User: The target is the lysozyme inhibitor LprI N-terminal domain-containing protein from Pseudoroseomonas wenyumeiae.

Target sequence: MIALPVGFVALHALPVPAQAAPPAAETDAELLALCRRYMTAERRYTFLCDQEEIAQEAGQKEREARIGDLIRRAVEYQQDLLAQIVDTPARTVGGVRAKAKVCMSRVQTWATGSVMESDQPMWSLCRDLLGYDPGESAA

Starting minibinder: MEEFVRSFLEEFKRAYRKGDVQSSSFKDDEDLIRYLIKKLRRKIYIQLFPDVSDEDEERVREFYYRLRKE

Here is the predicted structure of the unmutated complex.
Amino acid sequence: MIALPVGFVALHALPVPAQAAPPAAETDAELLALCRRYMTAERRYTFLCDQEEIAQEAGQKEREARIGDLIRRAVEYQQDLLAQIVDTPARTVGGVRAKAKVCMSRVQTWATGSVMESDQPMWSLCRDLLGYDPGESAA
Amino acid sequence: MEEFVRSFLEEFKRAYRKGDVQSSSFKDDEDLIRYLIKKLRRKIYIQLFPDVSDEDEERVREFYYRLRKE
């Protein structure tokens, strides 16, 4: 019968803090999840707006009204997510960039591609945080 | 007060005068008005106001026709 080796445990005195003080409670996992949900909802909002326009052009008033109700609910959901995002500090560069993507999705442009004046400060900061080429905007 | 809508319309006016919004880029004036209403709807949506009122739509329409004549 072969006895198990007993002393293979490393005896290095690594300075391990007793628990990583939850700066892990300060990780960005919650923020990143909120931002992902926001961006998914933004795509759904955009899709619903496109579908509303199609129904409007086709004269489908009942369908247009139903889609309008869905848009209203999507907006309320996004606003709730945004409030939570605003209240959740970013602790990492990844968290800051996730917030910047949410903000960039809210930037509007005119038909020529020019960023709306009221959105320019937000656009300028988010562009730099995300590494976009100068002069381009996300709409 | 409807300061938000007024601010949006003044912002549109500046963009229009700079050529950032050109009526020639739209099928007709009503197409441009619908475009403006959609832009306003997006701005309002962060205020938990899911629809532009009929009054606000008319306000946008009248503002544009006045501006176009300037």
């Amino acid at each position: 019968m072969i006895a198990l080796p007993v002393g293979f445990v490393a005896l290095h005195a690594l300075p391990v803090p007793a628990q990583a003080a939850p700066p892990a409670a300060e990780t960005d996992a919650e923020l990143l999840a909120l931002c992902r949900r926001y961006m998914t909802a933004e795509r759904r909002y955009t899709f619903l707006c496109d579908q509303e326009e199609i129904a409007q052009e086709a004269g489908q008033k009942e369908r247009e009204a139903r889609i309008g109700d869905l848009i209203r609910r999507a907006v309320e959901y996004q606003q709730d997510l945004l409030a939570q995002i605003v209240d959740t500090p970013a602790r990492t560069v990844g968290g800051v960039r996730a917030k910047a993507k949410v903000c960039m999705s809210r930037v509007q442009t005119w038909a020529t591609g020019s960023v709306m004046e009221s959105d320019q400060p937000m656009w300028s900061l988010c562009r730099d945080l995300l590494g976009y080429d100068p002069g381009e905007s996300a709409a | 007060m409807e300061e938000f809508v007024r601010s949006f319309l003044e912002e549109f006016k500046r963009a229009y005068r700079k050529g950032d919004v050109q009526s020639s880029s739209f099928k007709d004036d009503e197409d441009l008005i619908r475009y403006l209403i959609k832009k306003l709807r997006r701005k309002i949506y962060i205020q938990l106001f899911p629809d532009v009122s009929d009054e606000d739509e008319e306000r946008v329409r009248e503002f544009y026709y006045r501006l176009r004549k300037e």

Every structure and binding outcome here is predicted, not measured.

Does the variant with F26R and R42Q bind better or worse than the starting design?

Model: Neither; predicted binding is about the same. The starting design has no reliable placement on the target. Here the binder's Gln42, in helix 2, hydrogen-bonds to the target's Gln108, while its loop residue Arg26 finds no lasting partner. The start remains the template.

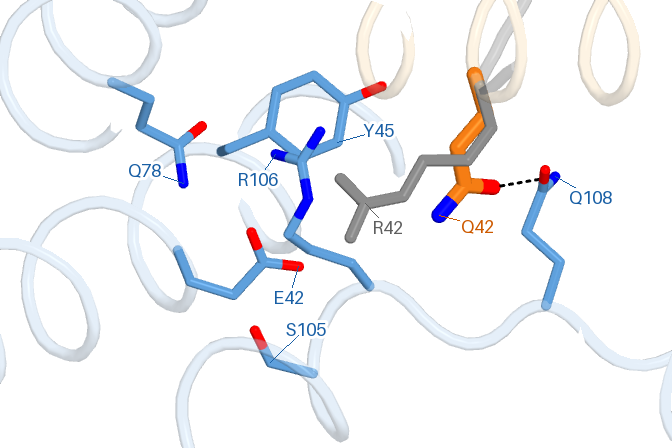
R42Q near the target's Glu42, Tyr45 and Gln108, with the old side chain gray, the new one orange and target residues blue. Dashes in these pictures mark polar contacts in a single prediction; the discussion ignores those that don't recur across predictions.

User: Do Y45L and D51N weaken the interaction?

Model: No, the modelled interaction is essentially unaffected. With a leucine in helix 2 and a charge removed from the following loop, the binder still has no definite position.

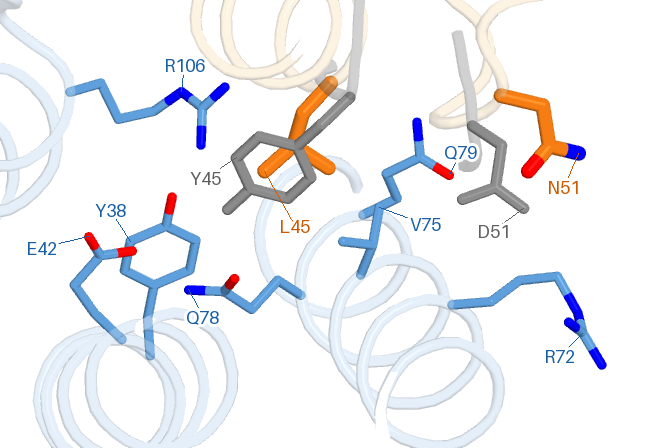
Y45L and D51N near the target's Arg72, Val75 and Gln79.

User: Up, down or flat: binding after R42K?

Model: Flat, as predicted. The swap keeps the positive charge and leaves the placement uncertain.

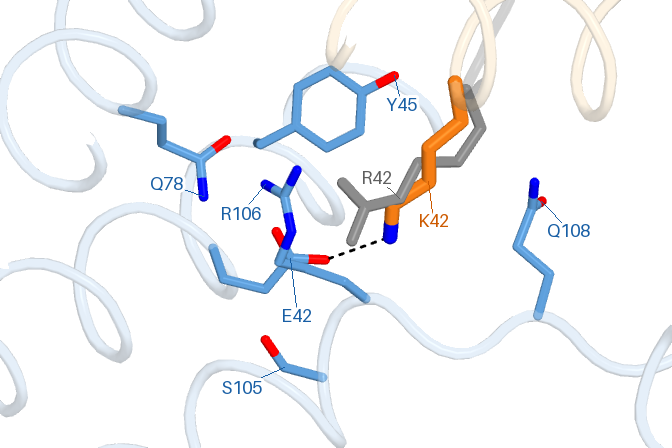
R42K near the target's Glu42, Ser105 and Gln108.

User: Before I order Y35F with K43R, does it hurt binding?

Model: No, it is computed to be essentially neutral. In helix 2, Phe35 rests against the target's Trp110 and Ala111. Arg43 hydrogen-bonds to the target's Gln108 and Ser118 and forms a salt bridge with Asp119. These plausible contacts bring no clear gain, so the template stays.

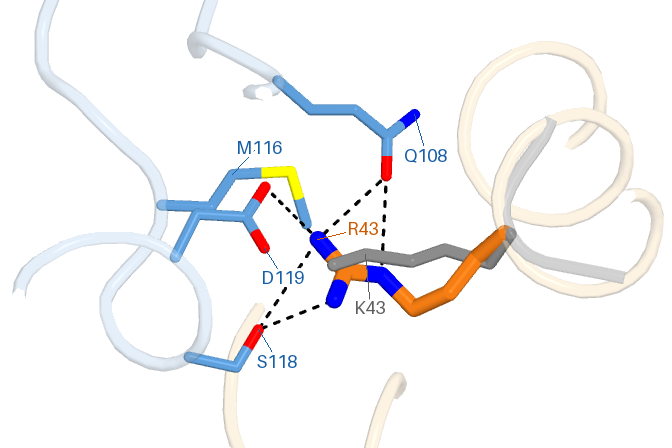
K43R near the target's Gln108, Ser118 and Asp119.

User: Is D20I with Y45V better or worse than the template?

Model: About the same, by prediction. With isoleucine in the loop between the helices and valine in helix 2, the binder remains unsettled.

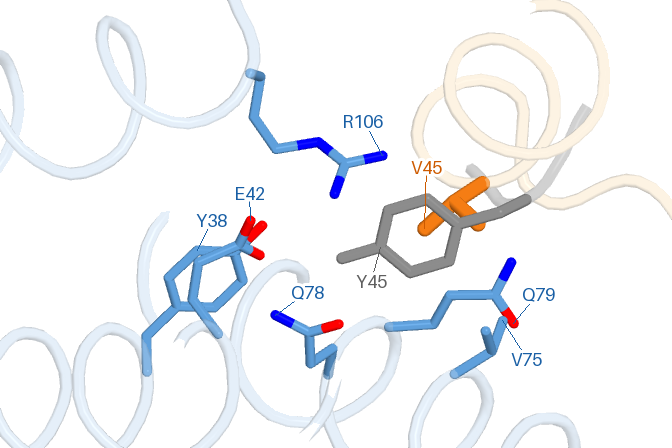
Y45V near the target's Glu42, Val75 and Gln79.

User: Does I46N weaken the interaction?

Model: No, the prediction is essentially unchanged. Asn46, in helix 2, lies against the target's Arg106 and makes hydrogen bonds with it, but that is not enough to displace the template.

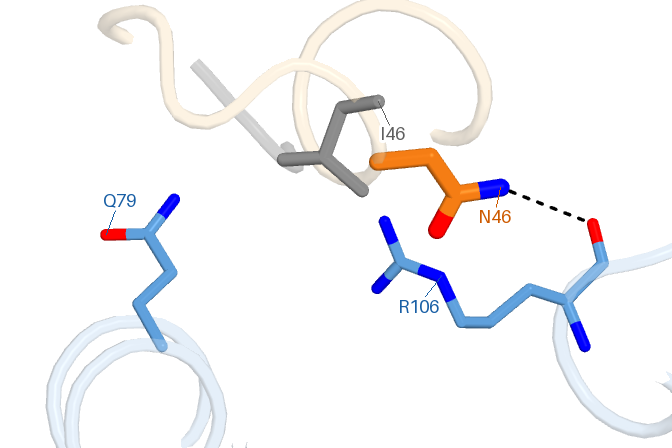
I46N near the target's Gln79 and Arg106.

User: Up, down or flat after E11D and I46M?

Model: Predicted binding is flat. A shorter acid in helix 1 and a flexible hydrophobic residue in helix 2 yield no dependable arrangement.

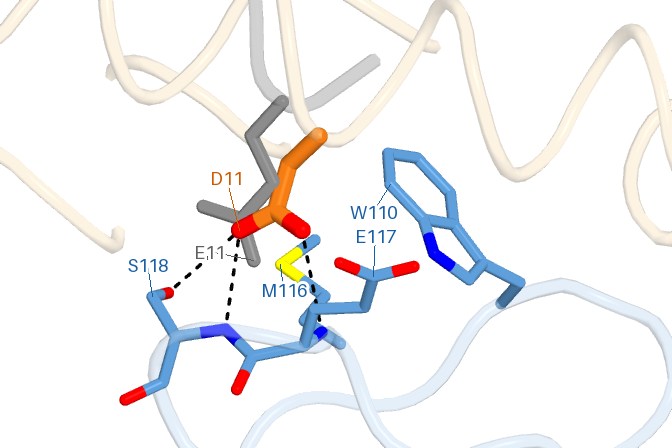
E11D near the target's Trp110, Glu117 and Ser118.

User: Do Y45A and P50A hurt binding?

Model: No, they are predicted to help greatly. The binder now settles, with its Ala45 against the target's Tyr45; Ala50, in the loop, makes no consistent contact. Since leucine and valine variants at 45 bring no gain, helix 2 may need a very small residue there to approach the target. Removing the proline could also free the loop, so neither swap gets sole credit. This becomes the template.

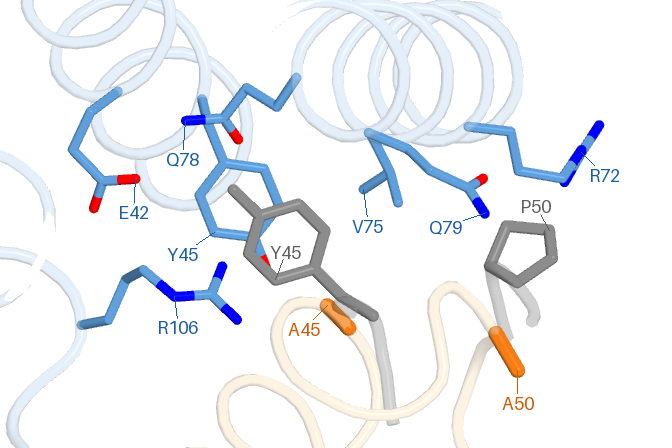
Y45A and P50A near the target's Tyr45, Arg72 and Val75.

User: Is the variant with F12V, R41E and F49Y better or worse?

Model: Far worse; predicted binding drops and the placement becomes unreliable. In the template, Phe12 in helix 1 touches the target's Trp110, Arg41 in helix 2 pairs with its Glu52, and the loop's Phe49 meets its Val75 and Gln79. Putting an acid opposite Glu52 is a likely problem, as is shrinking the side chain against Trp110, but the effects cannot be separated. The template stays.

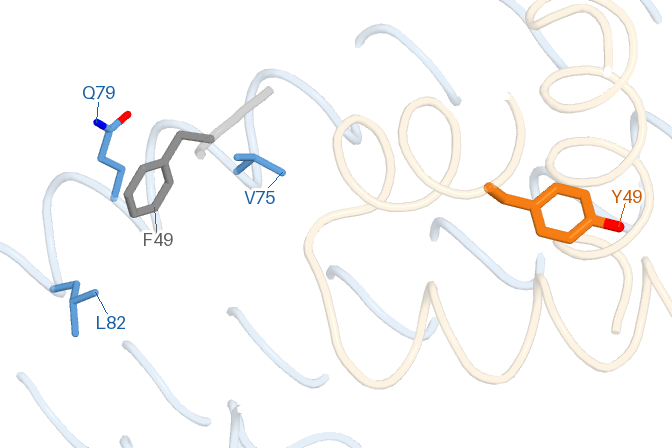
F49Y, laid onto the earlier design's pose, near the target's Val75, Gln79 and Leu82.

User: Does A15M weaken the interaction?

Model: Yes, it severely weakens the modelled interaction. Ala15, in helix 1, sits against the target's Trp110, and with methionine there the binder loses its defined position. The space beside that ring probably fits little more than a methyl group, so alanine stays.

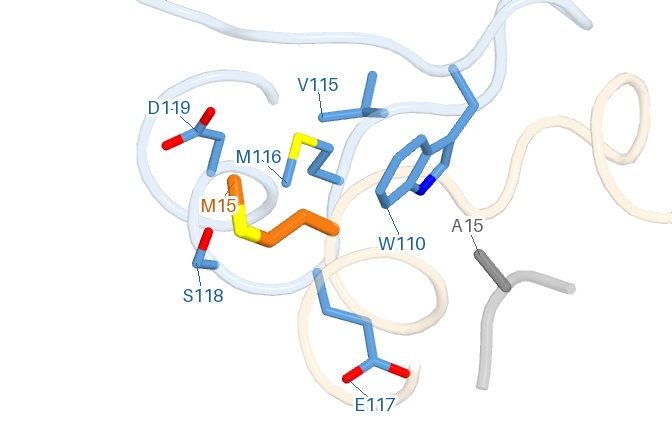
A15M, laid onto the earlier design's pose, near the target's Trp110, Met116 and Glu117.

User: Up, down or flat after F49G?

Model: Up, in the prediction. Phe49 lies against the target's Val75 and Gln79, which glycine only grazes. However, the binder's Ala45 now reaches Val75, its Asp51 meets the target's Arg72, and its Lys39 backbone hydrogen-bonds to the target's Gln108, although Lys43 loses contact there. A smaller, more flexible loop residue may let its neighbours seat better. This is the new template.

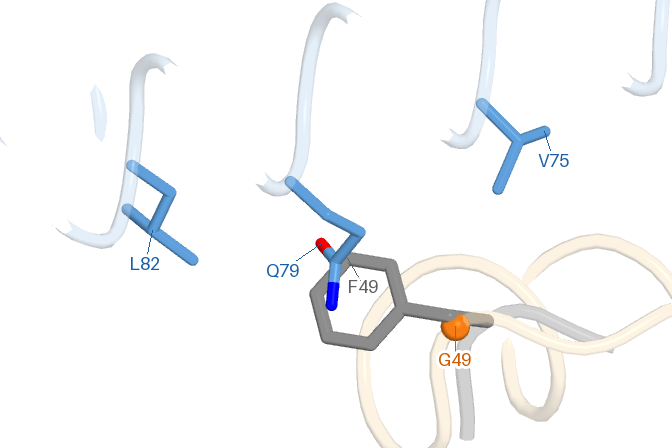
F49G near the target's Val75, Gln79 and Leu82.

User: Would S25H with I46N hurt binding?

Model: No, it is expected to help. In the loop, His25 reaches the target's Ala111, where serine has no stable contact. Asn46 keeps isoleucine's contact and backbone hydrogen bond with the target's Arg106, and adds a bond to that residue's backbone. I46N alone is neutral in the unsettled starting design, so its share here is unclear. Both swaps join the template.

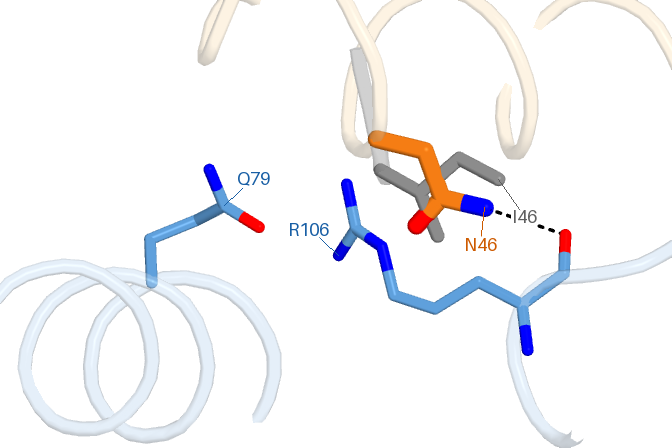
I46N beside the target's Arg106 and Gln79.

User: Is E11L with R42F better or worse?

Model: Far worse, by prediction, with no trustworthy placement left. The template's Glu11, in helix 1, hydrogen-bonds to the target's Ser118 and the backbone of Glu117 and Ser118. Its Arg42 forms a salt bridge with the target's Glu42. Hydrophobic side chains can make none of these bonds and may bury polar groups without partners. Neither swap is kept.

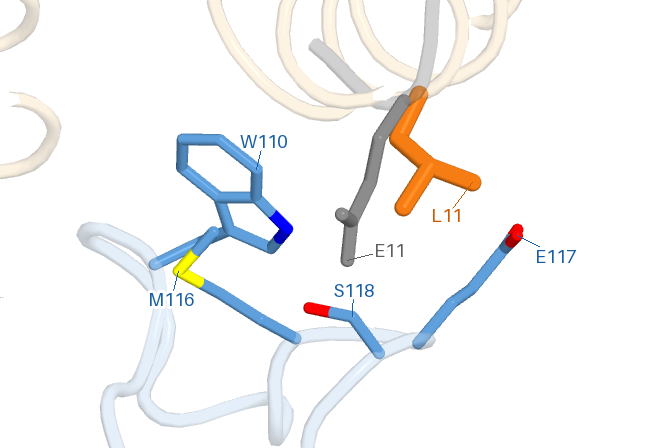
E11L, laid onto the earlier design's pose, near the target's Met116, Glu117 and Ser118.

User: Do R14H and A15Y weaken the interaction?

Model: Yes, the computed interaction is much weaker. Arg14's salt bridge to the target's Glu117 gives way to a faint histidine contact. Tyr15 touches the target's Ser114 and Glu117 as well as Trp110, but the binder's Glu11 loses its bonds to Ser118. As with methionine, bulk at 15 may push helix 1 out of place, though the lost charge could matter too. The template stays.

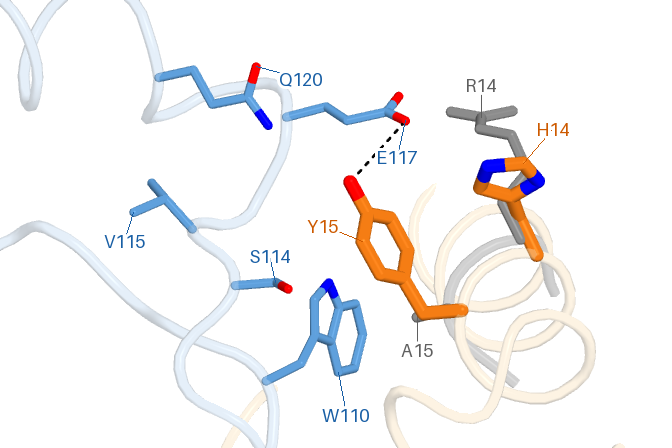
R14H and A15Y near the target's Trp110, Ser114 and Glu117.

User: Up, down or flat after Y35F, R42K and V52I?

Model: Predicted binding goes up. Phe35 gives up tyrosine's hydrogen bond to the target's Ala111 backbone and nestles against both Trp110 and Ala111. Lys42 keeps the salt bridge to the target's Glu42 and leaves its Tyr45, gaining a bond to the Ser105 backbone. Ile52, in the loop, stays clear of the target, like valine. The binder's Phe8 also reaches Trp110. A closer fit is plausible, but no single swap can be credited. All three enter the template.

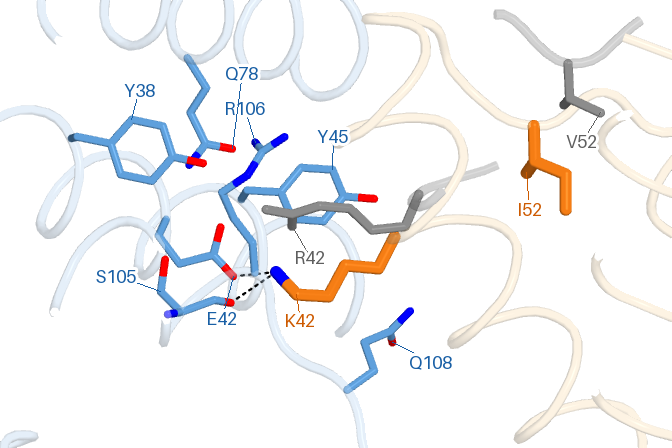
R42K and V52I, with the target's Glu42, Ser105 and Gln108.

User: Does combining E11S, K42R and G49D hurt binding?

Model: No, the prediction is essentially neutral. Ser11 loses glutamate's hydrogen bonds, and Asp49 just brushes the target's Gln79. Arg42 keeps the bridge to the target's Glu42 and bonds to its Gln78, but nears the like charge of Arg106. Elsewhere, the binder's Lys27 gains a salt bridge to the target's Glu57, while its Lys38 loses one to Glu53. The changes may offset each other, and Glu11's bonds appear dispensable in this combination. The template stays.

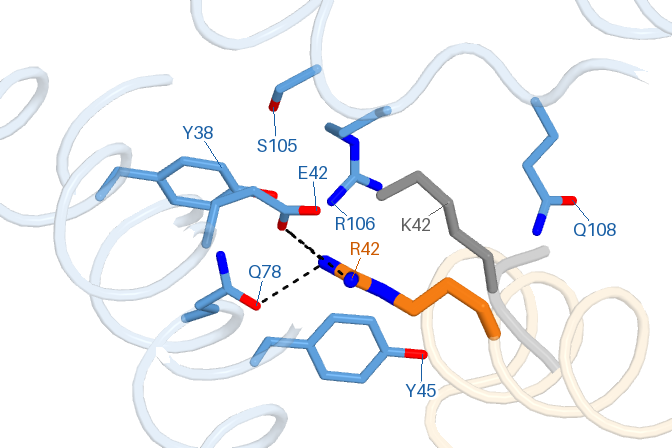
K42R near the target's Glu42, Gln78 and Arg106.

User: Is F35Y with K39F better or worse?

Model: Worse; modelled binding drops. Tyr35 hydrogen-bonds to the target's backbone at Thr109 and Ala111. Phe39, in helix 2, loses lysine's bond to Thr109 and spreads across the target's Gln108, Thr109, Trp110 and Met116. Meanwhile, the binder's Asp20 loses its backbone bond to Ala111, and Lys43 its bond to the target's Ser118. The added bulk may disturb the fit around this target loop, though either swap could be responsible. Neither is kept.

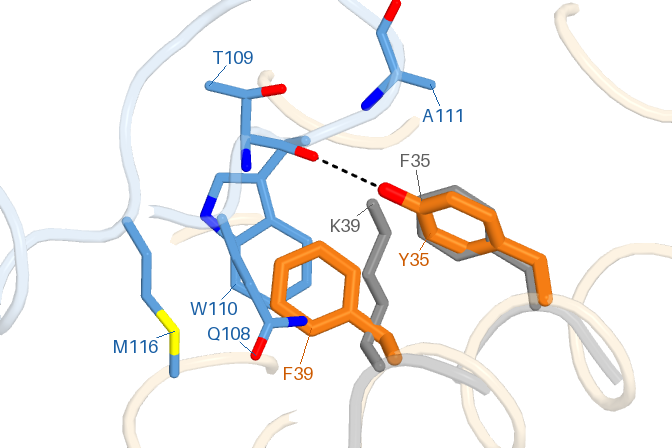
F35Y and K39F near the target's Gln108, Thr109, Trp110 and Ala111.

User: Which design is best overall, and what does this target want?

Model: The best carries S25H, Y35F, R42K, Y45A, I46N, F49G, P50A and V52I. It is predicted to bind far better than the start, with a confidently modelled interface.

Its sequence is: MEEFVRSFLEEFKRAYRKGDVQSSHFKDDEDLIRFLIKKLRKKIANQLGADISDEDEERVREFYYRLRKE

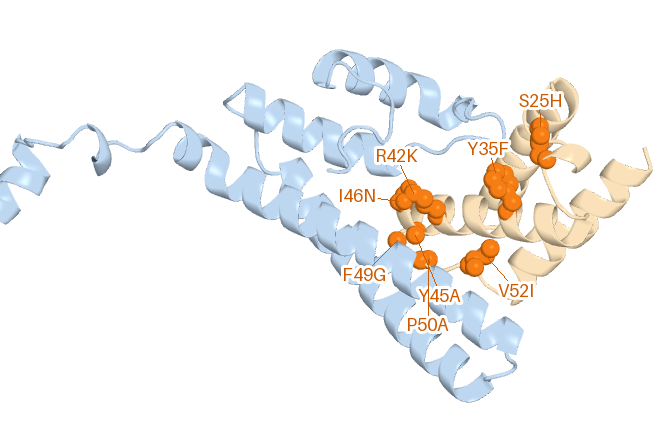
The final complex, with the target pale blue, the binder pale orange and the side chains that differ from the start as orange spheres.

The predictions favor a snug hydrophobic pocket for the target's Trp110, built from the binder's Phe8, Phe12, Ala15, Val21 and Phe35. Beside it, the binder's Asp20 hydrogen-bonds to the target's Ala111, Thr112 and Ser114, while His25 and Phe26 cover Ala111.

They also favor positive side chains facing the target's acids: Arg14 and Lys18 with Glu117, Arg34 and Lys38 with Glu53, Arg41 with Glu52, Lys42 with Glu42, and Lys43 with Asp119. The binder's Asp51 complements the target's Arg72, and polar residues at binder positions 11, 39 and 46 bond near the target's Ser118, Thr109 and Arg106, respectively. Many of these roles rest on modelled contacts alone.

Small residues are favored at binder positions 15, 45 and 49, with alanine replacing proline at 50. The clearest thing to avoid is bulk at 15. Combined swaps also argue against an acid at 41 and hydrophobic replacements at 11, 39 or 42. Above all, the predictions favor side chains that leave room for a close fit, even when a larger one would touch more of the target.